Designing a minibinder for a Berkelbacteria dUTP diphosphatase

The target is dUTP diphosphatase from Berkelbacteria bacterium.

Target sequence: MDVQIHRINSDANIPKYQTEGAACFDLEVIEDVTIEPSSIAYLPTGLVFVIPKGYYMAVVPRSSTPKTGLSIANSPGTVDSDYCGATDEVKIIVQNNTNKPVKVEKYQRIAQAMILPVPKIKFVEISKDKLSSKSRGGFGSTGANSPVDTP

Starting binder sequence: GVEEEDVIVVPTRDSDGDLSYIYFIIYKEDGEYYYDIYFRDANGRLYELAAFLLEDEEQAEEMRRELEAMQ

Predicted complex (target, then binder):
């Protein structure tokens, strides 16, 4: 599987997998950024990724990310296969959890990313009369997995 | 009720050599097929990356085959 990459900033390095068969690669920031206490910042990578259909890119922390005082805001971050226009730069969204400014330097590896398979979906509108009369619970990242809903 | 559960575990290392894990879980519950993805970072924190309700058994088998091909 090939993932096409465009450097919006010519200074950006092309990511590399750490080892053959590794699932993750590091993302570097492409400029110095100071993140104020208790603030969220969008860190530029200088890269556009063309994610193949049937896949998405997840952005997660590295083991070292918490040591900076930062967390990945909206963790896990998500880059979808349609986010590939000429200006659709991947940004690392971070929160400064400390009471001091945190400086991130150009080329610092602040997050890692992975490209994961997902099912293709189509939205098909249906009428209410095609719905189950029973509620199965809410939607969300935690999912409703109760096995006890039987008639 | 969870039935037909498959768990695929993909270990990965970051540039510091620290070990993390990606979990792909396909299962059937109450006649429906589900596909969940989790990431456990090197500090032991678990993240739910995605959760999908699959259309049918055919889509579940397609996802299962795709995940096995990644290994």

Every structure and binding outcome described here comes from computation, not from experiment.

What does E29->D + E66->D do to the starting binder, our first template?

Prediction: the modelled interaction stays about as strong. Binder D29 only grazes target G138, while the shorter D66 loses its hydrogen bond to target Y55 and its packing on P117. The pose shifts, trading some contacts for others, so the binder seems able to do without those of E66. The template stays.

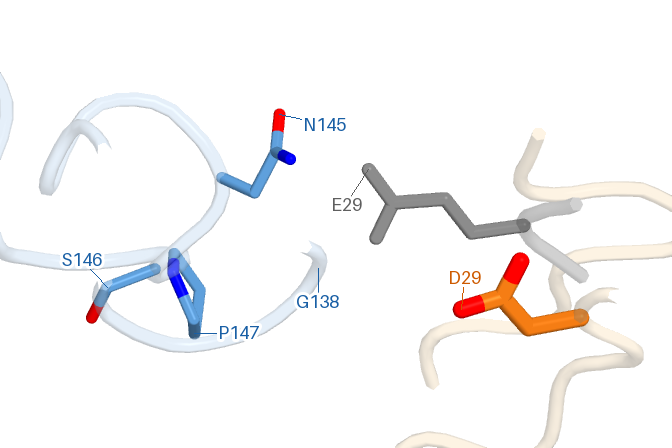
E29->D near target G138, N145, S146 and P147, with the old side chain gray, the new one orange and target residues blue. Dashes in these pictures mark polar contacts in a single prediction; a bond that most other predictions lack is treated as absent in the text.

How does the template respond to F39->M + N43->S?

Prediction: binding weakens, and the model cannot place the variant reliably. In the template, F39 projects from strand 3 onto target V60 and M114, and loop residue N43 hydrogen-bonds to the backbone of target S63. A flexible methionine may cover that hydrophobic patch less well than a ring, though the shorter serine could also contribute.

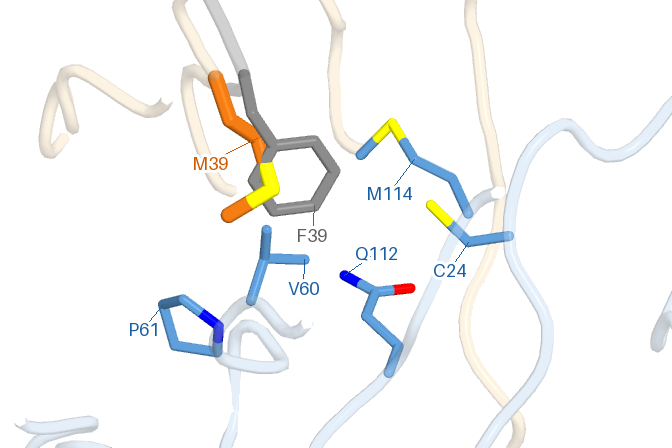
F39->M beside target V60, P61 and M114.

What happens with D14->L + S15->K + D30->Y + F52->Y?

Prediction: the modelled interaction gets much weaker, with no dependable pose. Binder D14 hydrogen-bonded to target S63, and S15 to target D26 and R62. Leucine cannot make such side-chain bonds, and lysine may be too long for this polar site. Binder F52 also packed on target V118 and P119, so the cause remains open.

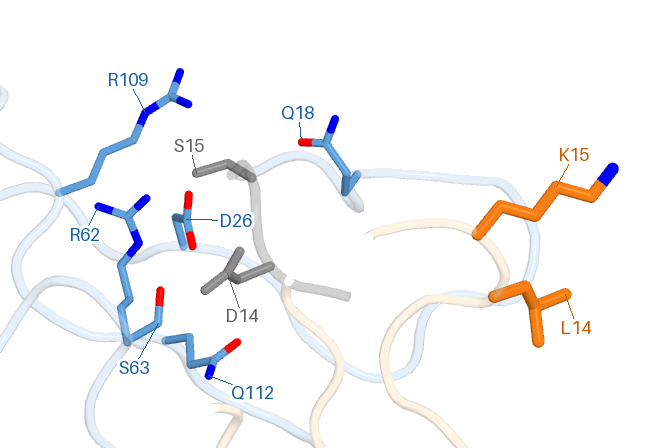
S15->K and D14->L, laid onto the template's pose, near target D26, R62 and S63.

And what of F24->Y + F39->K + L49->S + Q59->D?

Prediction: binding weakens sharply and the placement becomes uncertain. Binder F24, F39 and L49 lay against hydrophobic target residues, including L116, M114 and P76, while Q59 bonded to the backbone of target K120. Putting charged or polar groups on this greasy face is probably costly, since they must shed water to pack.

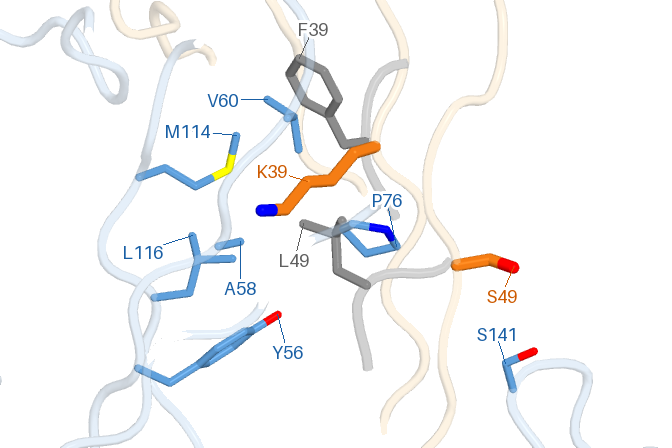
L49->S and F39->K, overlaid on the template's pose, near target V60, P76 and M114.

Where does F24->M + F39->L + L54->H + Q59->F lead?

Prediction: to a far weaker modelled interaction, without a settled pose. The binder gives up the rings that covered target L116, P117, V60 and M114, along with its leucine on target P119. Methionine and leucine are still hydrophobic, which suggests that shape matters too, although no mutation is tested alone.

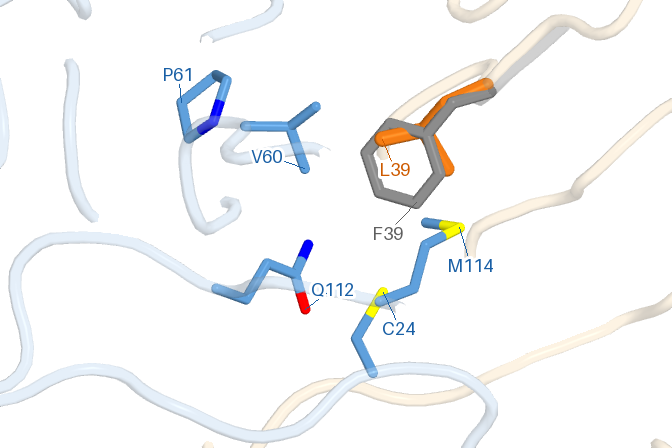
F39->L facing target C24, V60 and M114.

How does D18->K + E48->S + M63->V fare?

Prediction: the variant binds more weakly and has no reliable pose. Binder D18 and E48 only brushed the target, but M63 reached from the helix to target P117, V118 and P119. Valine is shorter and less suited to helices, making it a plausible cause alongside the charge reversal at binder position 18.

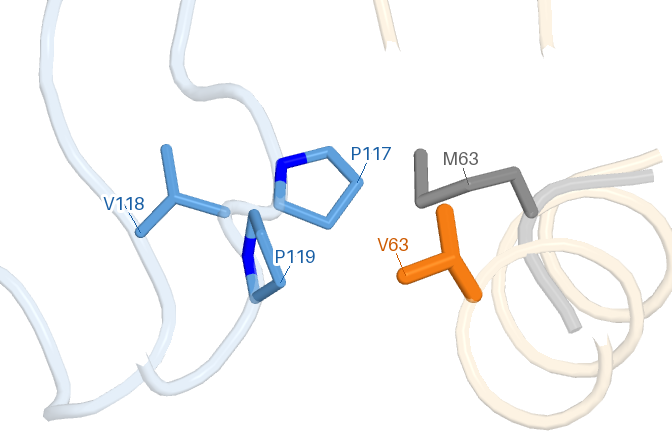
M63->V beside target P117, V118 and P119.

What follows from D14->P + D18->N + E66->W?

Prediction: a large loss of binding, with the pose in doubt. Proline removes binder D14's bond to target S63 and may distort strand 1, as it has no backbone NH. Tryptophan might also crowd target Y55 and P117, where shortening binder E66 was tolerated.

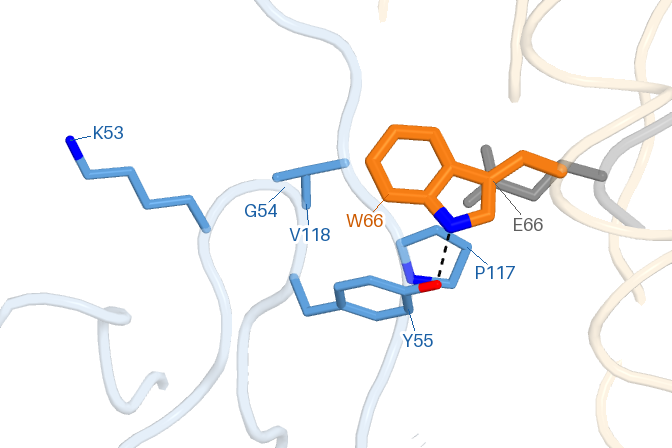
E66->W near target Y55, P117 and V118.

What is the effect of F39->W + E48->F?

Prediction: the modelled interaction gets stronger, and this variant becomes the template. Binder W39 packs on target V60 and M114 as phenylalanine did, while F48, like the glutamate before it, only skims target P76. The pose shifts and binder N43 loses its bond to target S63. The broader ring may cover the patch better, but the two mutations share the credit.

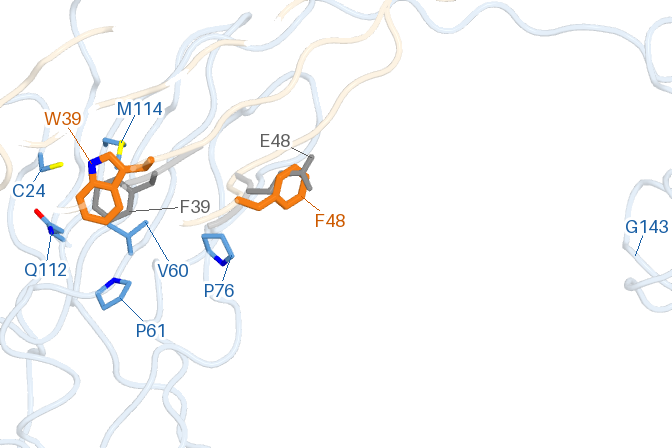
F39->W and E48->F with target V60, P76 and M114.

How does this template take T12->F + R13->Y + Y47->K + L67->Y?

Prediction: binding is greatly weakened, and no trustworthy pose emerges. Binder T12 hydrogen-bonded to the backbone of target A23, with R13 lying along the same loop. Phenylalanine lacks threonine's hydroxyl, and adjacent rings may not fit there. The binder also loses Y47, which packed on target P61, and L67, which met target P117.

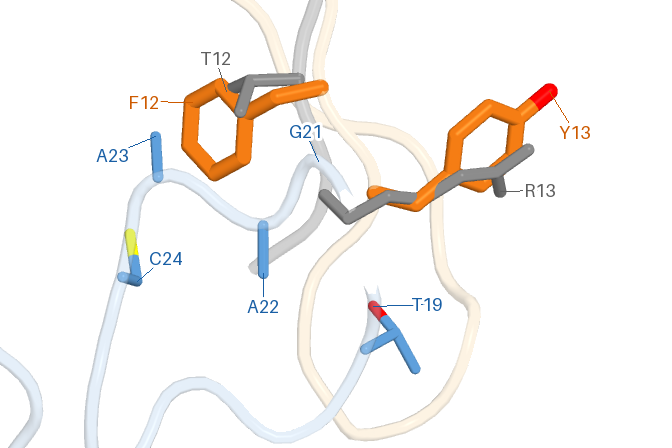
T12->F and R13->Y, placed on the template's pose, along target G21, A22 and A23.

What comes of E5->M + D6->E + R45->N + A50->V?

Prediction: binding strengthens, and all four mutations are carried forward. Binder positions 5, 6 and 45 make no lasting target contact before or after. On strand 4, however, V50 packs against target Y56, which alanine hardly reached. Valine suits strands and adds hydrophobic surface, so it is the likeliest contributor. Elsewhere, binder I37 gains packing on target L116, and Q59 loses its bond to target K120.

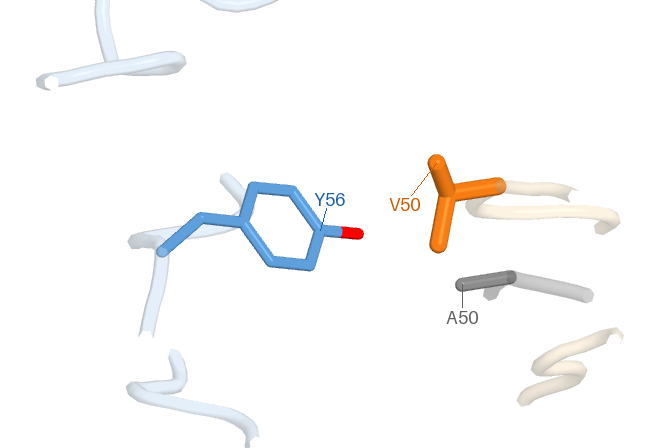
A50->V next to target Y56.

What does R13->F + G17->A + L49->I do?

Prediction: the modelled interaction weakens greatly. Binder R13 packed on target A22 and formed a backbone-to-backbone hydrogen bond with A23, whereas F13 only brushes that loop. Binder A17 makes no steady contact, and I49 gains packing on target P76. The loosened strand 1 contact is a plausible cause, though replacing glycine could also strain the binder.

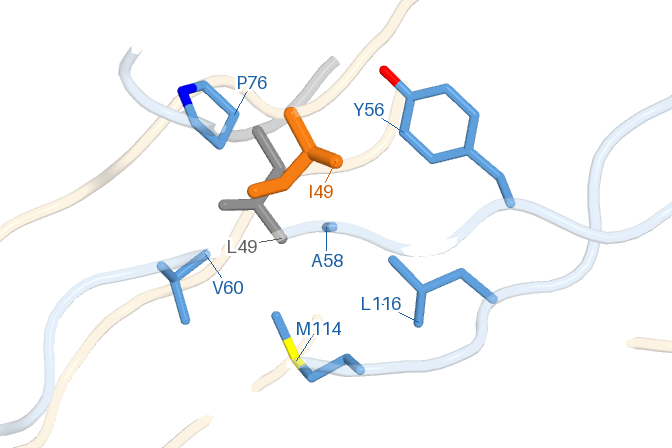
L49->I among target V60, P76, M114 and L116.

How about R13->K + W39->F + A60->Y + M63->I?

Prediction: binding drops steeply, and the model finds no convincing placement. The mutations replace binder R13 at target A22 and A23, W39 on target V60, Q112 and M114, and M63 on target V118 and P119. Phenylalanine served at position 39 in the starting binder, so the branched I63 or bulky Y60 in the helix may matter more.

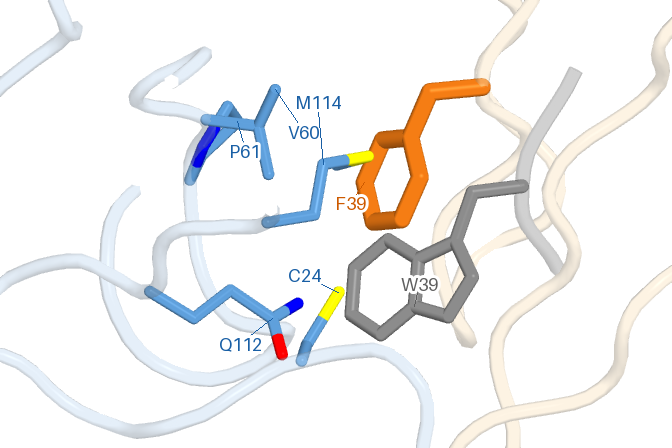
W39->F beside target V60, Q112 and M114.

What results from S15->V + Y35->F + L54->M + L67->R?

Prediction: a much weaker interaction with an unresolved pose. Binder S15 nestled against target C24 and F25 and hydrogen-bonded to D26 and Q112, while binder Y35 bonded to the backbone of target P117. Both lose their hydroxyls, which probably hurts, although the mutations at binder positions 54 and 67, near target P119 and P117, may contribute.

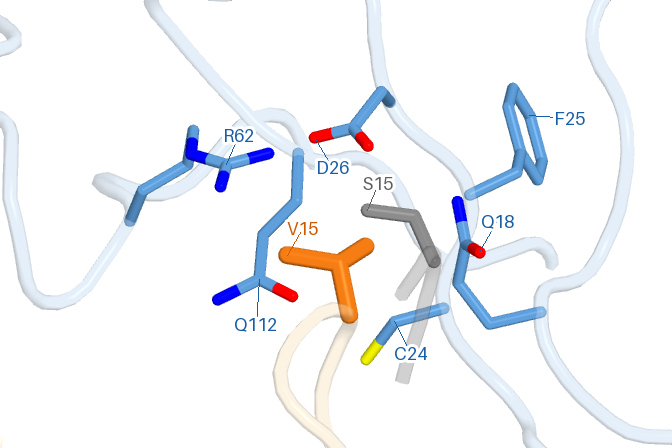
S15->V near target C24, F25, D26 and Q112.

How does R13->Q + A51->E + L67->A change things?

Prediction: the modelled interaction strengthens, giving a new template. Binder Q13 keeps arginine's contacts with target A22 and A23 and adds a hydrogen bond to T19. Binder E51 forms a salt bridge with target R136, where alanine had no steady contact. Binder A67 gives up a faint touch on target P117, while binder M70 gains packing on target L116. The new polar pairings are likely contributors, though neither is isolated.

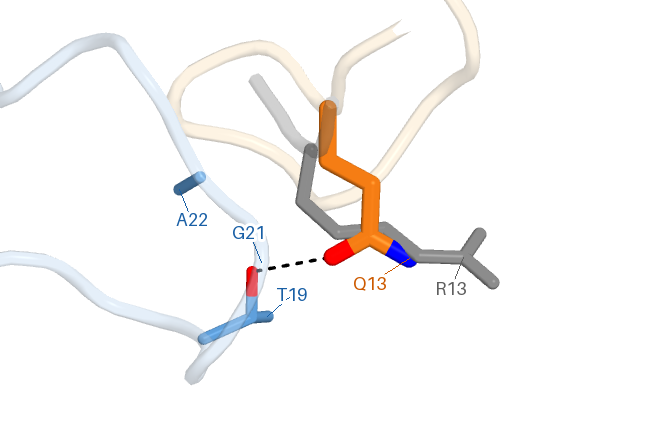
R13->Q beside target T19, G21 and A22.

What happens on making Q13->K + I22->V + E29->K + W39->F?

Prediction: binding is essentially unchanged, and the template is kept. Binder K13 loses the bonds to target T19 and A23, V22 no longer packs on target L116, K29 drops a salt bridge with target R136, and F39 leaves target Q112. The contacts do not explain why these losses cost so little, but they caution against calling any of them essential.

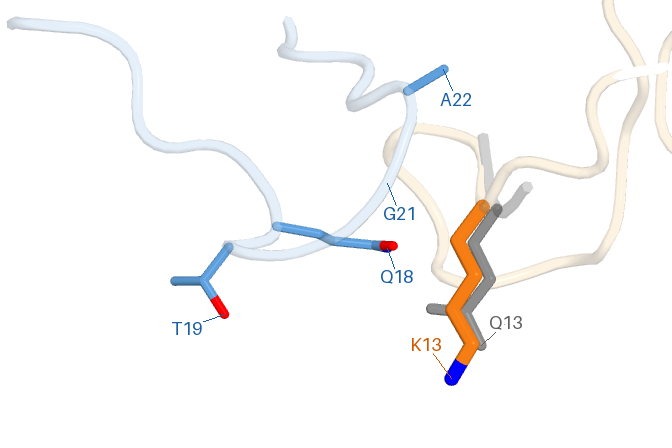
Q13->K near target T19, G21 and A22.

And with Q13->K + E29->K + Y35->L + W39->F?

Prediction: the modelled interaction becomes far weaker. Binder L35 has no steady target contact, whereas tyrosine bonded to the backbone of target P117 and packed on P117 and P119. The other three mutations were tolerated in the previous variant, which also carried I22->V. The comparison therefore points to the loss of Y35, whose ring and hydroxyl seem well matched to this proline-rich stretch.

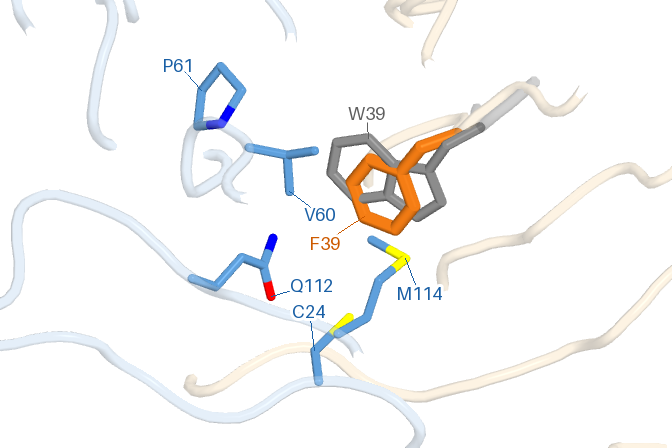
W39->F against target C24, V60 and M114.

The best design overall combines F39->W + E48->F, E5->M + D6->E + R45->N + A50->V, and R13->Q + A51->E + L67->A. It has a confidently modelled interface and is predicted to bind far more strongly than the starting binder.

Final binder sequence: GVEEMEVIVVPTQDSDGDLSYIYFIIYKEDGEYYYDIYWRDANGNLYFLVEFLLEDEEQAEEMRREAEAMQ

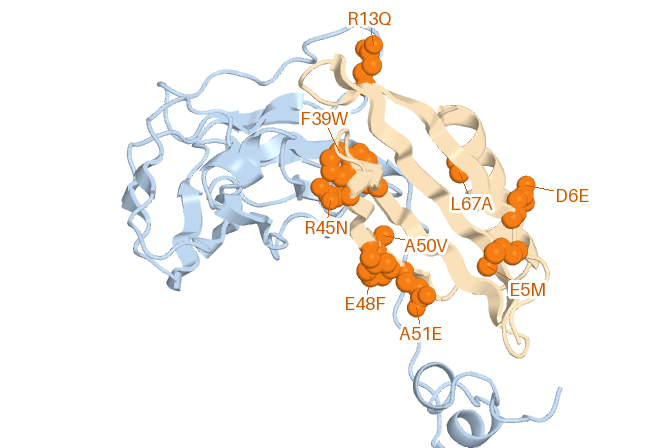
The whole final complex, with the target pale blue, the binder pale orange and side chains that differ from the start as orange spheres.

What, then, does this target want? The predictions favor broad hydrophobic coverage: tryptophan or phenylalanine at binder position 39 over target V60 and M114, valine at 50 against target Y56, and binder F24, Y35, F52, L54 and M63 along target P117 to P119. Tyrosine at 35 has the clearest support, and it supplies both packing and a hydrogen bond.

Around that surface, the predictions favor well-placed polar groups. Binder T12 and Q13 follow the target loop from T19 to A23, the small S15 bonds to target D26 and Q112, D16 pairs with target R62, and E51 with target R136.

Weaker predicted binding accompanies nonaromatic residues at binder position 39, rings at 12 or 13, larger residues at 15, beta-branched residues at 63, and replacement of D14 or Y35. These are the changes to avoid, bearing in mind that each was tried only together with other mutations.